The target is a helix-turn-helix protein from Alicyclobacillus.

Target sequence: MLGERLRTLRKSRNLKRDDVASAIGVTPRVITFYETGDKKPTLDTAIKLADFFDVSLDYLVGRSDDPTPPNRKCTGGH

Starting nanobody, numbered sequentially along its chain: DVQLQESGGGLVQAGGSLRLSCAASGSVDSFQQMGWWRQAPGKEREFVARIKNTGRIELADSVKGRFTISIDSAENTLALQMNRLKPEDTAVYYCFAMSETAYWGQGTQVTVSS

Predicted starting complex, target first:
């Protein structure tokens, strides 16, 4: 689930794997591994990914279909 | 369609300073985040700094304490103040903005001579 959502988020924003990798401090190969499911990110890395894409962690990991970050609900709604 | 235009690049001696600016065709307040990436010859484009619409700032470890990022809402620009420049900071610097999609500027060359 995470791998598919990560790929969808990256492609919908027209970003290369290198761009995402650089933003969170991993190699582009590691992003490929996350997208294919060959590796799973650590919790800290998953938080960085969610933060970069401005989506909730629950959305990224597949626990929710609501991409809205918790902080945005308090401030972005107004 | 959003257009981003960088300025302020140039040649500077190691230890020097430069200030980059990025003018946006849309309101800088409309993006979820803005930032700077850089690409050195023969390398992939790498993250330098970003500022989120919440005001949160993140810097790459390699530039912490030397670079400062800010938004000037009155001028509708994003700025990068670069101090204590090193030869390894030599790169093309790209302005970046993201909302539903990412937008990139054309880039401005920064060259730091030793």

All structures and binding effects described here come from computation and have not been measured in a laboratory.

What follows from changing Ala102 to Leu in the binder's CDR3?

Prediction: The variant scores far below the starting design, which remains the incumbent. Ala102 forms a backbone-to-backbone hydrogen bond with target Arg13 and rests against target Leu15. With leucine, no reliable binding pose emerges, which suggests that a bulky side chain does not fit so close to the target's backbone.

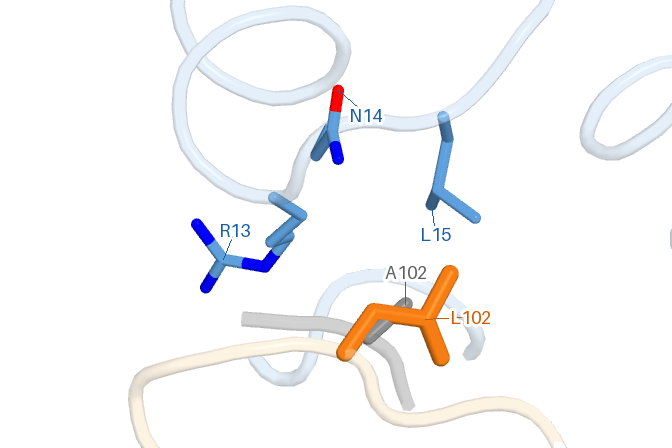
Ala102 to Leu, overlaid on the earlier pose near target Arg13, Asn14 and Leu15, with the old side chain gray, the new one orange and target residues blue. These views use one predicted model apiece and draw its polar contacts as dashes; the description keeps to bonds found in a majority of the models.

How does the binder fare with Thr101 to Val and Ala102 to Met, both in CDR3?

Prediction: The pair is predicted to destabilize the complex and is dropped. Thr101 lies against target Arg13 and hydrogen-bonds to its backbone. Valine has a similar shape but no hydroxyl, while methionine adds bulk at 102. The pose becomes uncertain, and either substitution could be responsible.

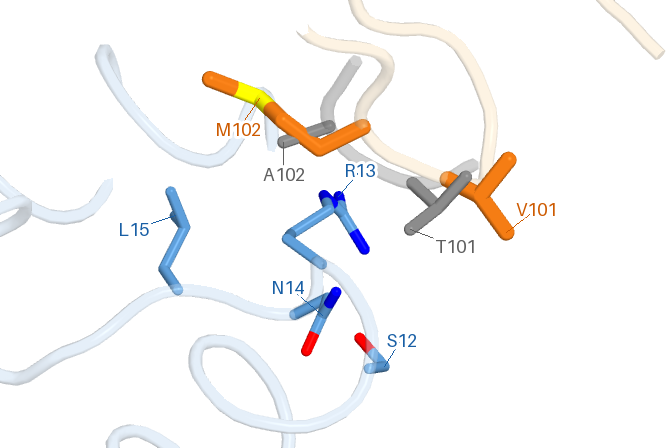
Thr101 to Val and Ala102 to Met, with target Ser12, Arg13, Asn14 and Leu15.

What if Ala102 to Met is paired with Arg50 to Gln in CDR2?

Prediction: This variant scores below the incumbent. Binder Arg50 only grazes target Phe52, and once it is shortened and neutralized alongside the change at 102, the binder has no dependable placement. Methionine is common to this variant and the previous one, making it a suspect, though neither isolates it.

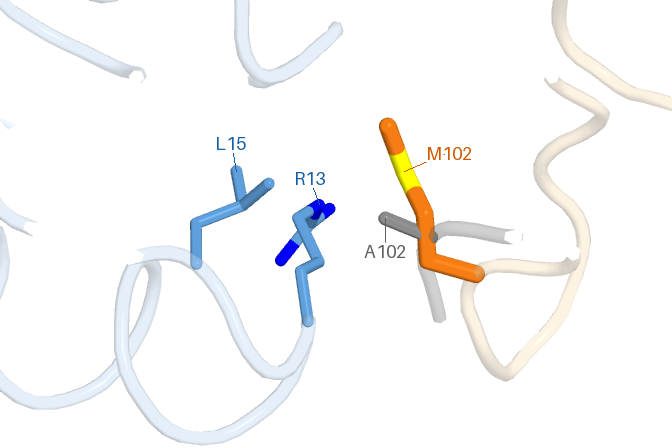
Ala102 to Met beside target Arg13 and Leu15.

What is the effect of Ser99 to Leu in CDR3?

Prediction: The score is essentially unchanged, and the incumbent stays. Ser99 brushes target Arg13, while leucine makes no lasting contact with the target. A hydrophobic side chain presumably offers little when it has no surface to bury against.

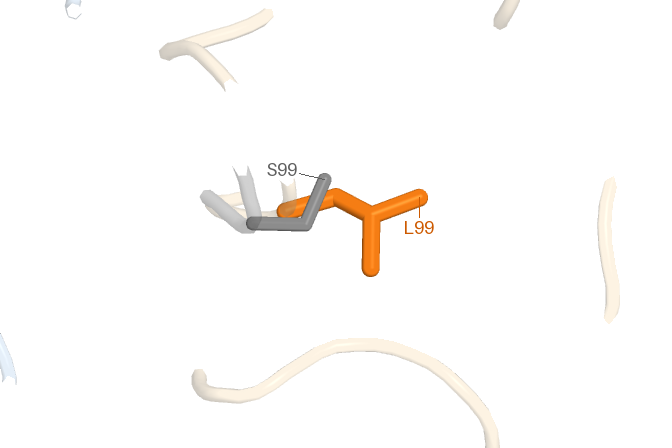
Ser99 to Leu, with no target residue near enough to be drawn.

How does the complex respond to Met98 to Tyr in CDR3?

Prediction: Tyrosine is predicted to destabilize it severely. Met98 nestles against target Arg13 and Phe52, whereas the variant yields no trustworthy pose. Flexible methionine can probably adapt to these neighbors in a way that a rigid ring cannot, and it is retained.

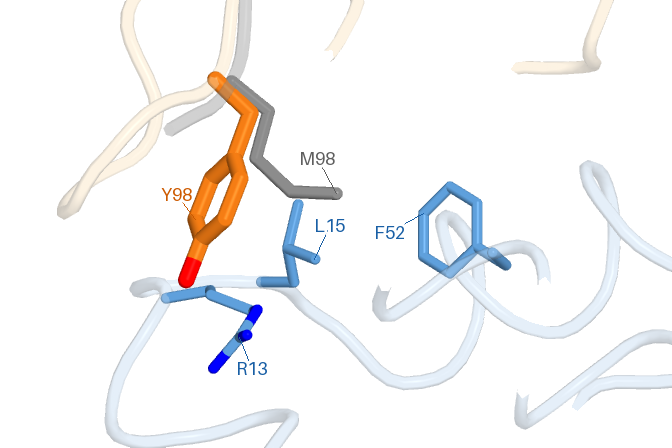
Met98 to Tyr, overlaid on the earlier pose near target Arg13, Leu15 and Phe52.

What happens with Arg50 to Lys in CDR2?

Prediction: The variant falls far below the incumbent. Lysine preserves the positive charge, yet the model no longer settles on a pose. Arginine's faint contact with target Phe52 does not explain so large a loss, and a conservative substitution need not be a harmless one.

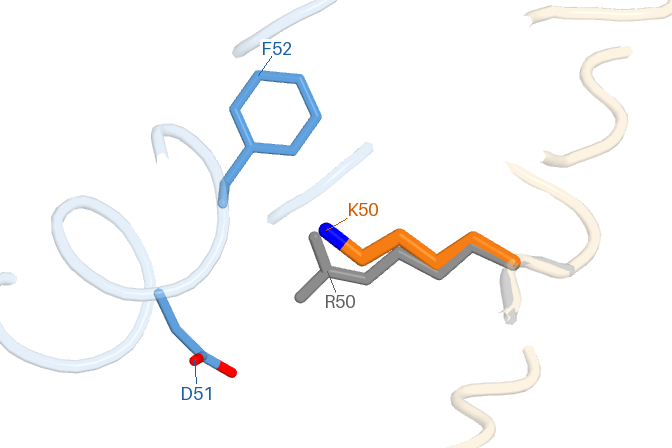
Arg50 to Lys, overlaid on the earlier pose near target Asp51 and Phe52.

What comes of combining Met98 to Tyr with Ser99 to Glu in CDR3?

Prediction: Strong destabilization is predicted, so neither is kept. Glutamate could in principle pair with target Arg13, which Ser99 lightly touches, but no reliable pose supports that idea. Tyrosine alone already gives a large loss where Met98 meets target Arg13 and Phe52, and glutamate does not rescue it.

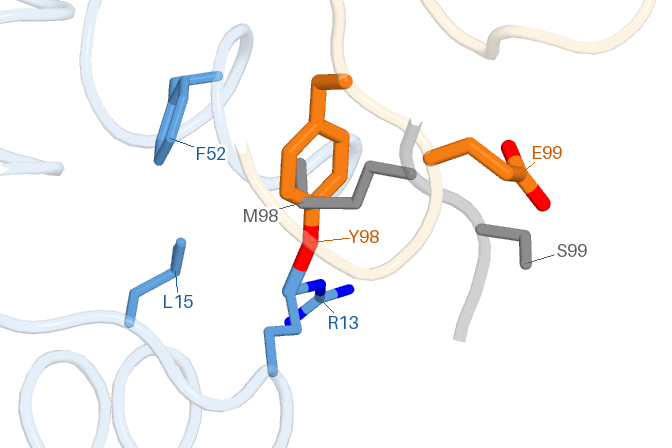
Met98 to Tyr and Ser99 to Glu, with target Arg13, Leu15 and Phe52.

Where does the binder stand after Gln33 to His in CDR1 and Ala102 to Ser in CDR3?

Prediction: It scores above the starting design and becomes the incumbent. Gln33 hydrogen-bonds to the backbone of target Phe52, while histidine lays its ring against that residue. Ser102 still hydrogen-bonds to the backbone of target Arg13, though alanine's packing on Leu15 is gone.

Elsewhere, binder Lys52 gains a salt bridge to target Asp54, Met98 reaches target Phe53, and Trp37 meets target Asp19. Binder Thr101 loses its hold on Arg13, and Trp104 leaves Asp19. The interface seems to resettle, and the credit cannot be divided between the substitutions.

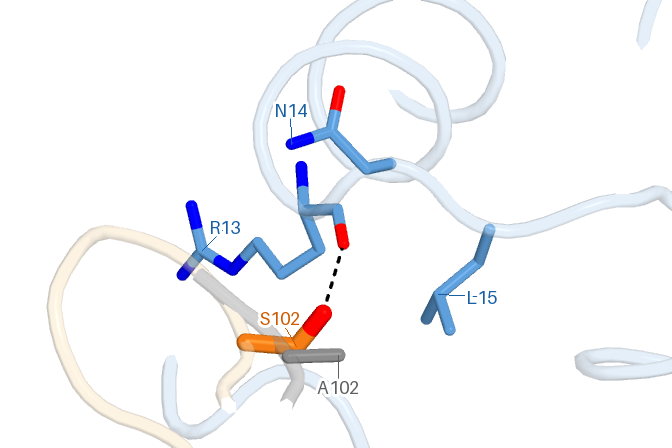
Ala102 to Ser beside target Arg13, Asn14 and Leu15.

What do Thr54 to Val in CDR2 and Ser99 to Asn in CDR3 do together?

Prediction: They are predicted to destabilize the complex greatly and are discarded. In the incumbent, binder Thr54 leans on target Arg72, and Ser99 skims target Arg13. The variant has no well-defined pose. Losing a polar group near Arg72 may matter, but asparagine's effect cannot be separated from it.

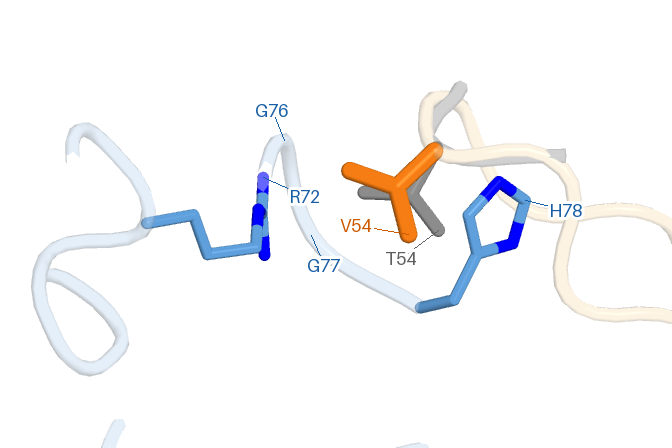
Thr54 to Val, overlaid on the earlier pose near target Arg72, Gly76, Gly77 and His78.

How does Arg50 to Tyr in CDR2 compare with the incumbent?

Prediction: Tyrosine is predicted to stabilize the complex and is carried forward. Arg50, which now hydrogen-bonds to the backbone of target Ala23, gives way to a ring that packs against target Phe52. Binder His33 also gains a hydrogen bond to that phenylalanine's backbone, and binder Lys52 presses against target Asp54. Aromatic packing plausibly suits this helical surface, and lysine and glutamine could not supply it.

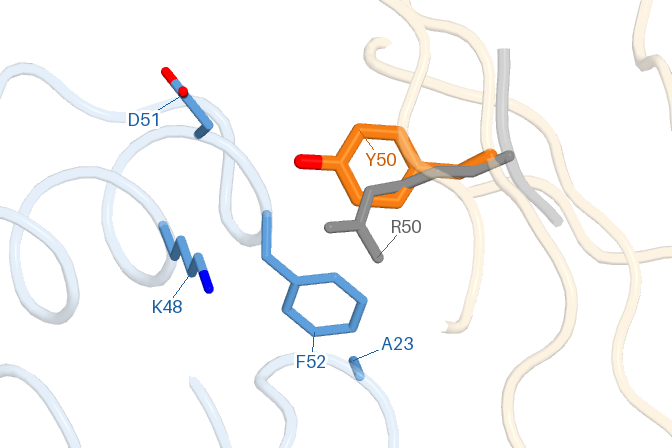
Arg50 to Tyr among target Ala23, Lys48, Asp51 and Phe52.

What is the result of Thr54 to Glu in CDR2?

Prediction: The variant scores above the incumbent and replaces it. Threonine by now makes only marginal contact with target Arg72, and glutamate sits near target Asp54, a like charge that would ordinarily repel it. The contacts do not account for the gain.

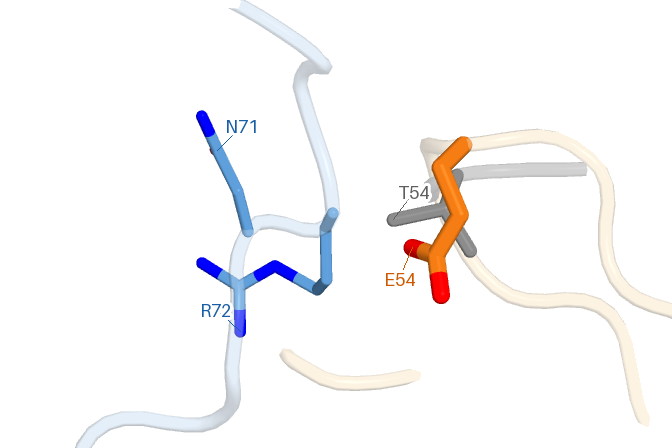
Thr54 to Glu near target Asn71 and Arg72.

What about Ser99 to Gly with Ser102 to Met, both in CDR3?

Prediction: The pair scores far lower, and both serines stay. Residue 99 now hydrogen-bonds to target Arg13 through its own backbone, a bond that glycine preserves. Methionine trades the hydrogen bond from Ser102 to the Arg13 backbone for packing on target Arg13 and Leu15, and binder Gln32 loses contact with target Asp54. That trade looks unfavorable, although glycine may also loosen the loop.

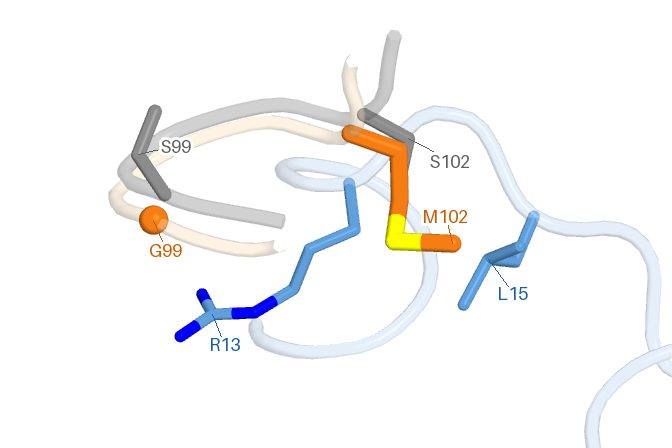
Ser99 to Gly and Ser102 to Met, with target Arg13 and Leu15.

What does Ser102 to Thr do on its own?

Prediction: A large destabilization is predicted, and serine is retained. Threonine keeps the hydrogen bond to the backbone of target Arg13, but binder Met98 no longer packs against target Phe53. The extra methyl group may nudge CDR3 out of place, in keeping with the poor results for leucine and methionine here.

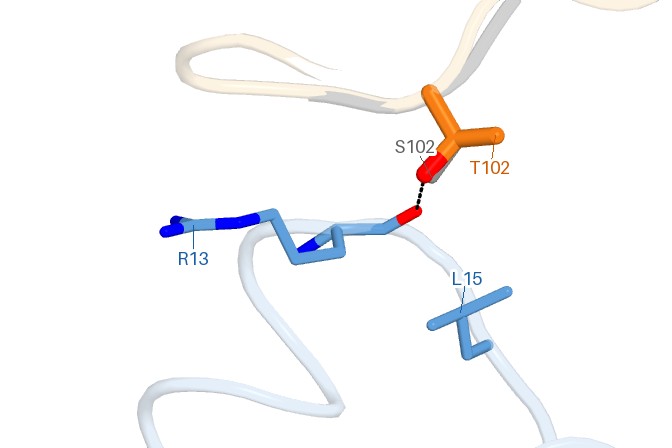
Ser102 to Thr beside target Arg13 and Leu15.

How do His33 to Tyr in CDR1 and Thr101 to Ser in CDR3 affect the complex?

Prediction: The variant lands far below the incumbent and is set aside. Tyrosine reproduces histidine's hydrogen bond and packing with target Phe52. However, Thr101 hydrogen-bonds to the backbone of target Ser12, whereas serine merely brushes target Ser12, Arg13 and Asn14. Packing also disappears between binder Arg45 and target Asp19, and between binder Lys52 and target Asp54. Threonine's methyl may help orient its hydroxyl, but the larger ring at 33 could equally shift the binder.

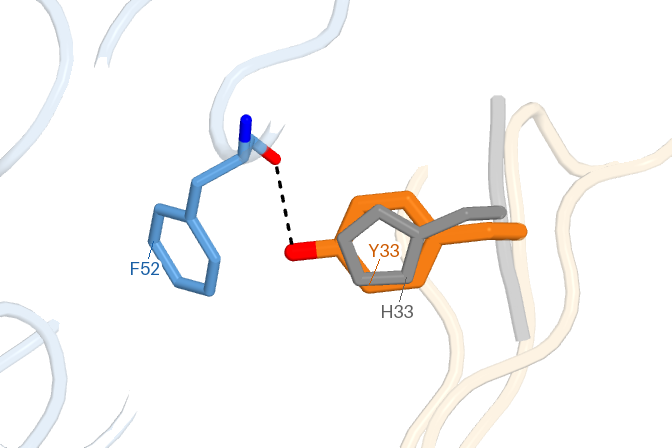
His33 to Tyr beside target Phe52.

What follows from Glu54 to Tyr and Arg56 to Leu, both in CDR2?

Prediction: Together they are predicted to stabilize the complex, giving a new incumbent. Tyrosine removes the negative charge near target Asp54 and lies against target Asn71 and Arg72. Binder Arg56, which forms a salt bridge with target Asp51 in the starting design, scarcely reaches it in the outgoing incumbent, while leucine packs against it. Added packing and relief of repulsion are plausible reasons, though each substitution's share is unknown.

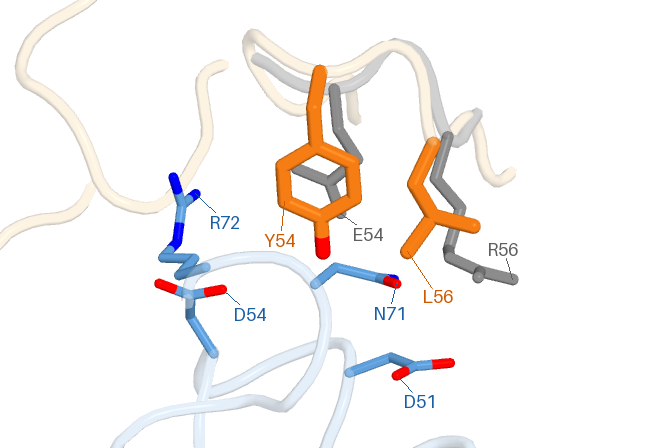
Glu54 to Tyr and Arg56 to Leu, with target Asp51, Asp54, Asn71 and Arg72.

What happens when binder Tyr54 is changed to Leu?

Prediction: The score drops far below the incumbent's, so tyrosine stays. Its packing on target Asn71 and Arg72 gives way to an uncertain pose. Hydrophobicity alone seems insufficient: threonine, glutamate and tyrosine all have a polar group, which valine and leucine lack, and tyrosine also offers a flat face to these polar neighbors.

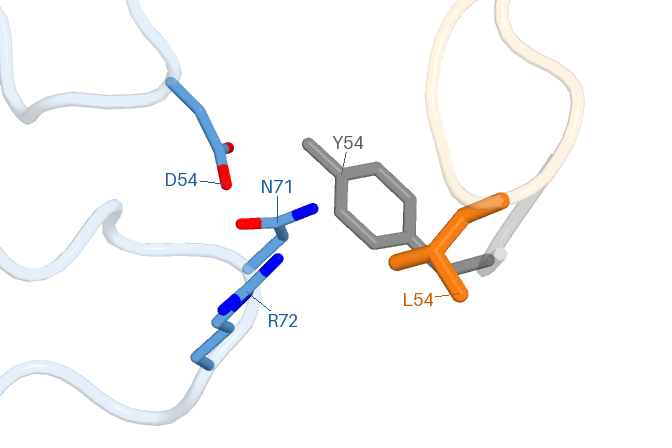
Tyr54 to Leu near target Asp54, Asn71 and Arg72.

How does the binder fare with Thr101 to Asn and Ser102 to Thr in CDR3?

Prediction: The pair is predicted to destabilize the complex sharply and is not adopted. In the incumbent, Thr101 hydrogen-bonds to target Asn14 and the backbone of Ser12, and Ser102 to the backbone of target Arg13. Both replacements are polar, yet no reliable pose results. Threonine at 102 scores poorly alone, so asparagine's role is unclear.

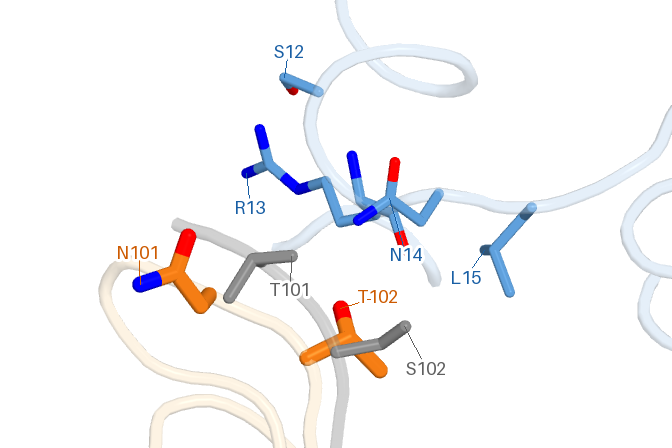
Thr101 to Asn and Ser102 to Thr, overlaid on the earlier pose near target Ser12, Arg13, Asn14 and Leu15.

The best design overall carries Gln33 to His, Arg50 to Tyr, Thr54 to Tyr, Arg56 to Leu and Ala102 to Ser. It scores far above the starting design, and its interface is predicted with confidence.

Final sequence: DVQLQESGGGLVQAGGSLRLSCAASGSVDSFQHMGWWRQAPGKEREFVAYIKNYGLIELADSVKGRFTISIDSAENTLALQMNRLKPEDTAVYYCFAMSETSYWGQGTQVTVSS

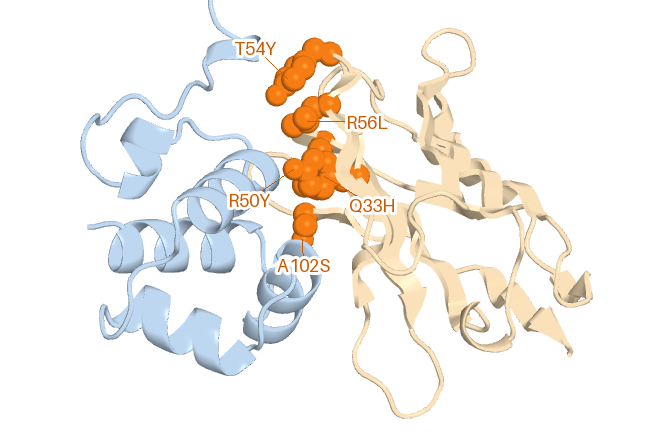
The whole final complex, with the target pale blue, the binder pale orange and the side chains that differ from the start as orange spheres.

For this target, the predictions favor a binder that surrounds target Phe52. Binder His33 and Tyr50 each pack against it and hydrogen-bond to its backbone, while Trp37 and flexible Met98 add further packing. Nearby, binder Lys52 forms a salt bridge with target Asp54, Leu56 rests on target Asp51, and Tyr54 covers target Asn71 and Arg72.

Along target Ser12 to Asn14, they favor small hydroxyl side chains, threonine at binder position 101 and serine at 102. The framework also contributes through residues that are never varied, with Arg45 pairing with target Asp19 and Phe47 lying against target Ser22 and Ala23.

The predictions argue against anything larger than serine at binder position 102, tyrosine at 98, lysine at 50 and purely aliphatic side chains at 54. Every variant that replaces Thr101 also scores lower, though always with a second substitution. Close fit and well-placed polar groups appear to count for more here than added hydrophobic bulk.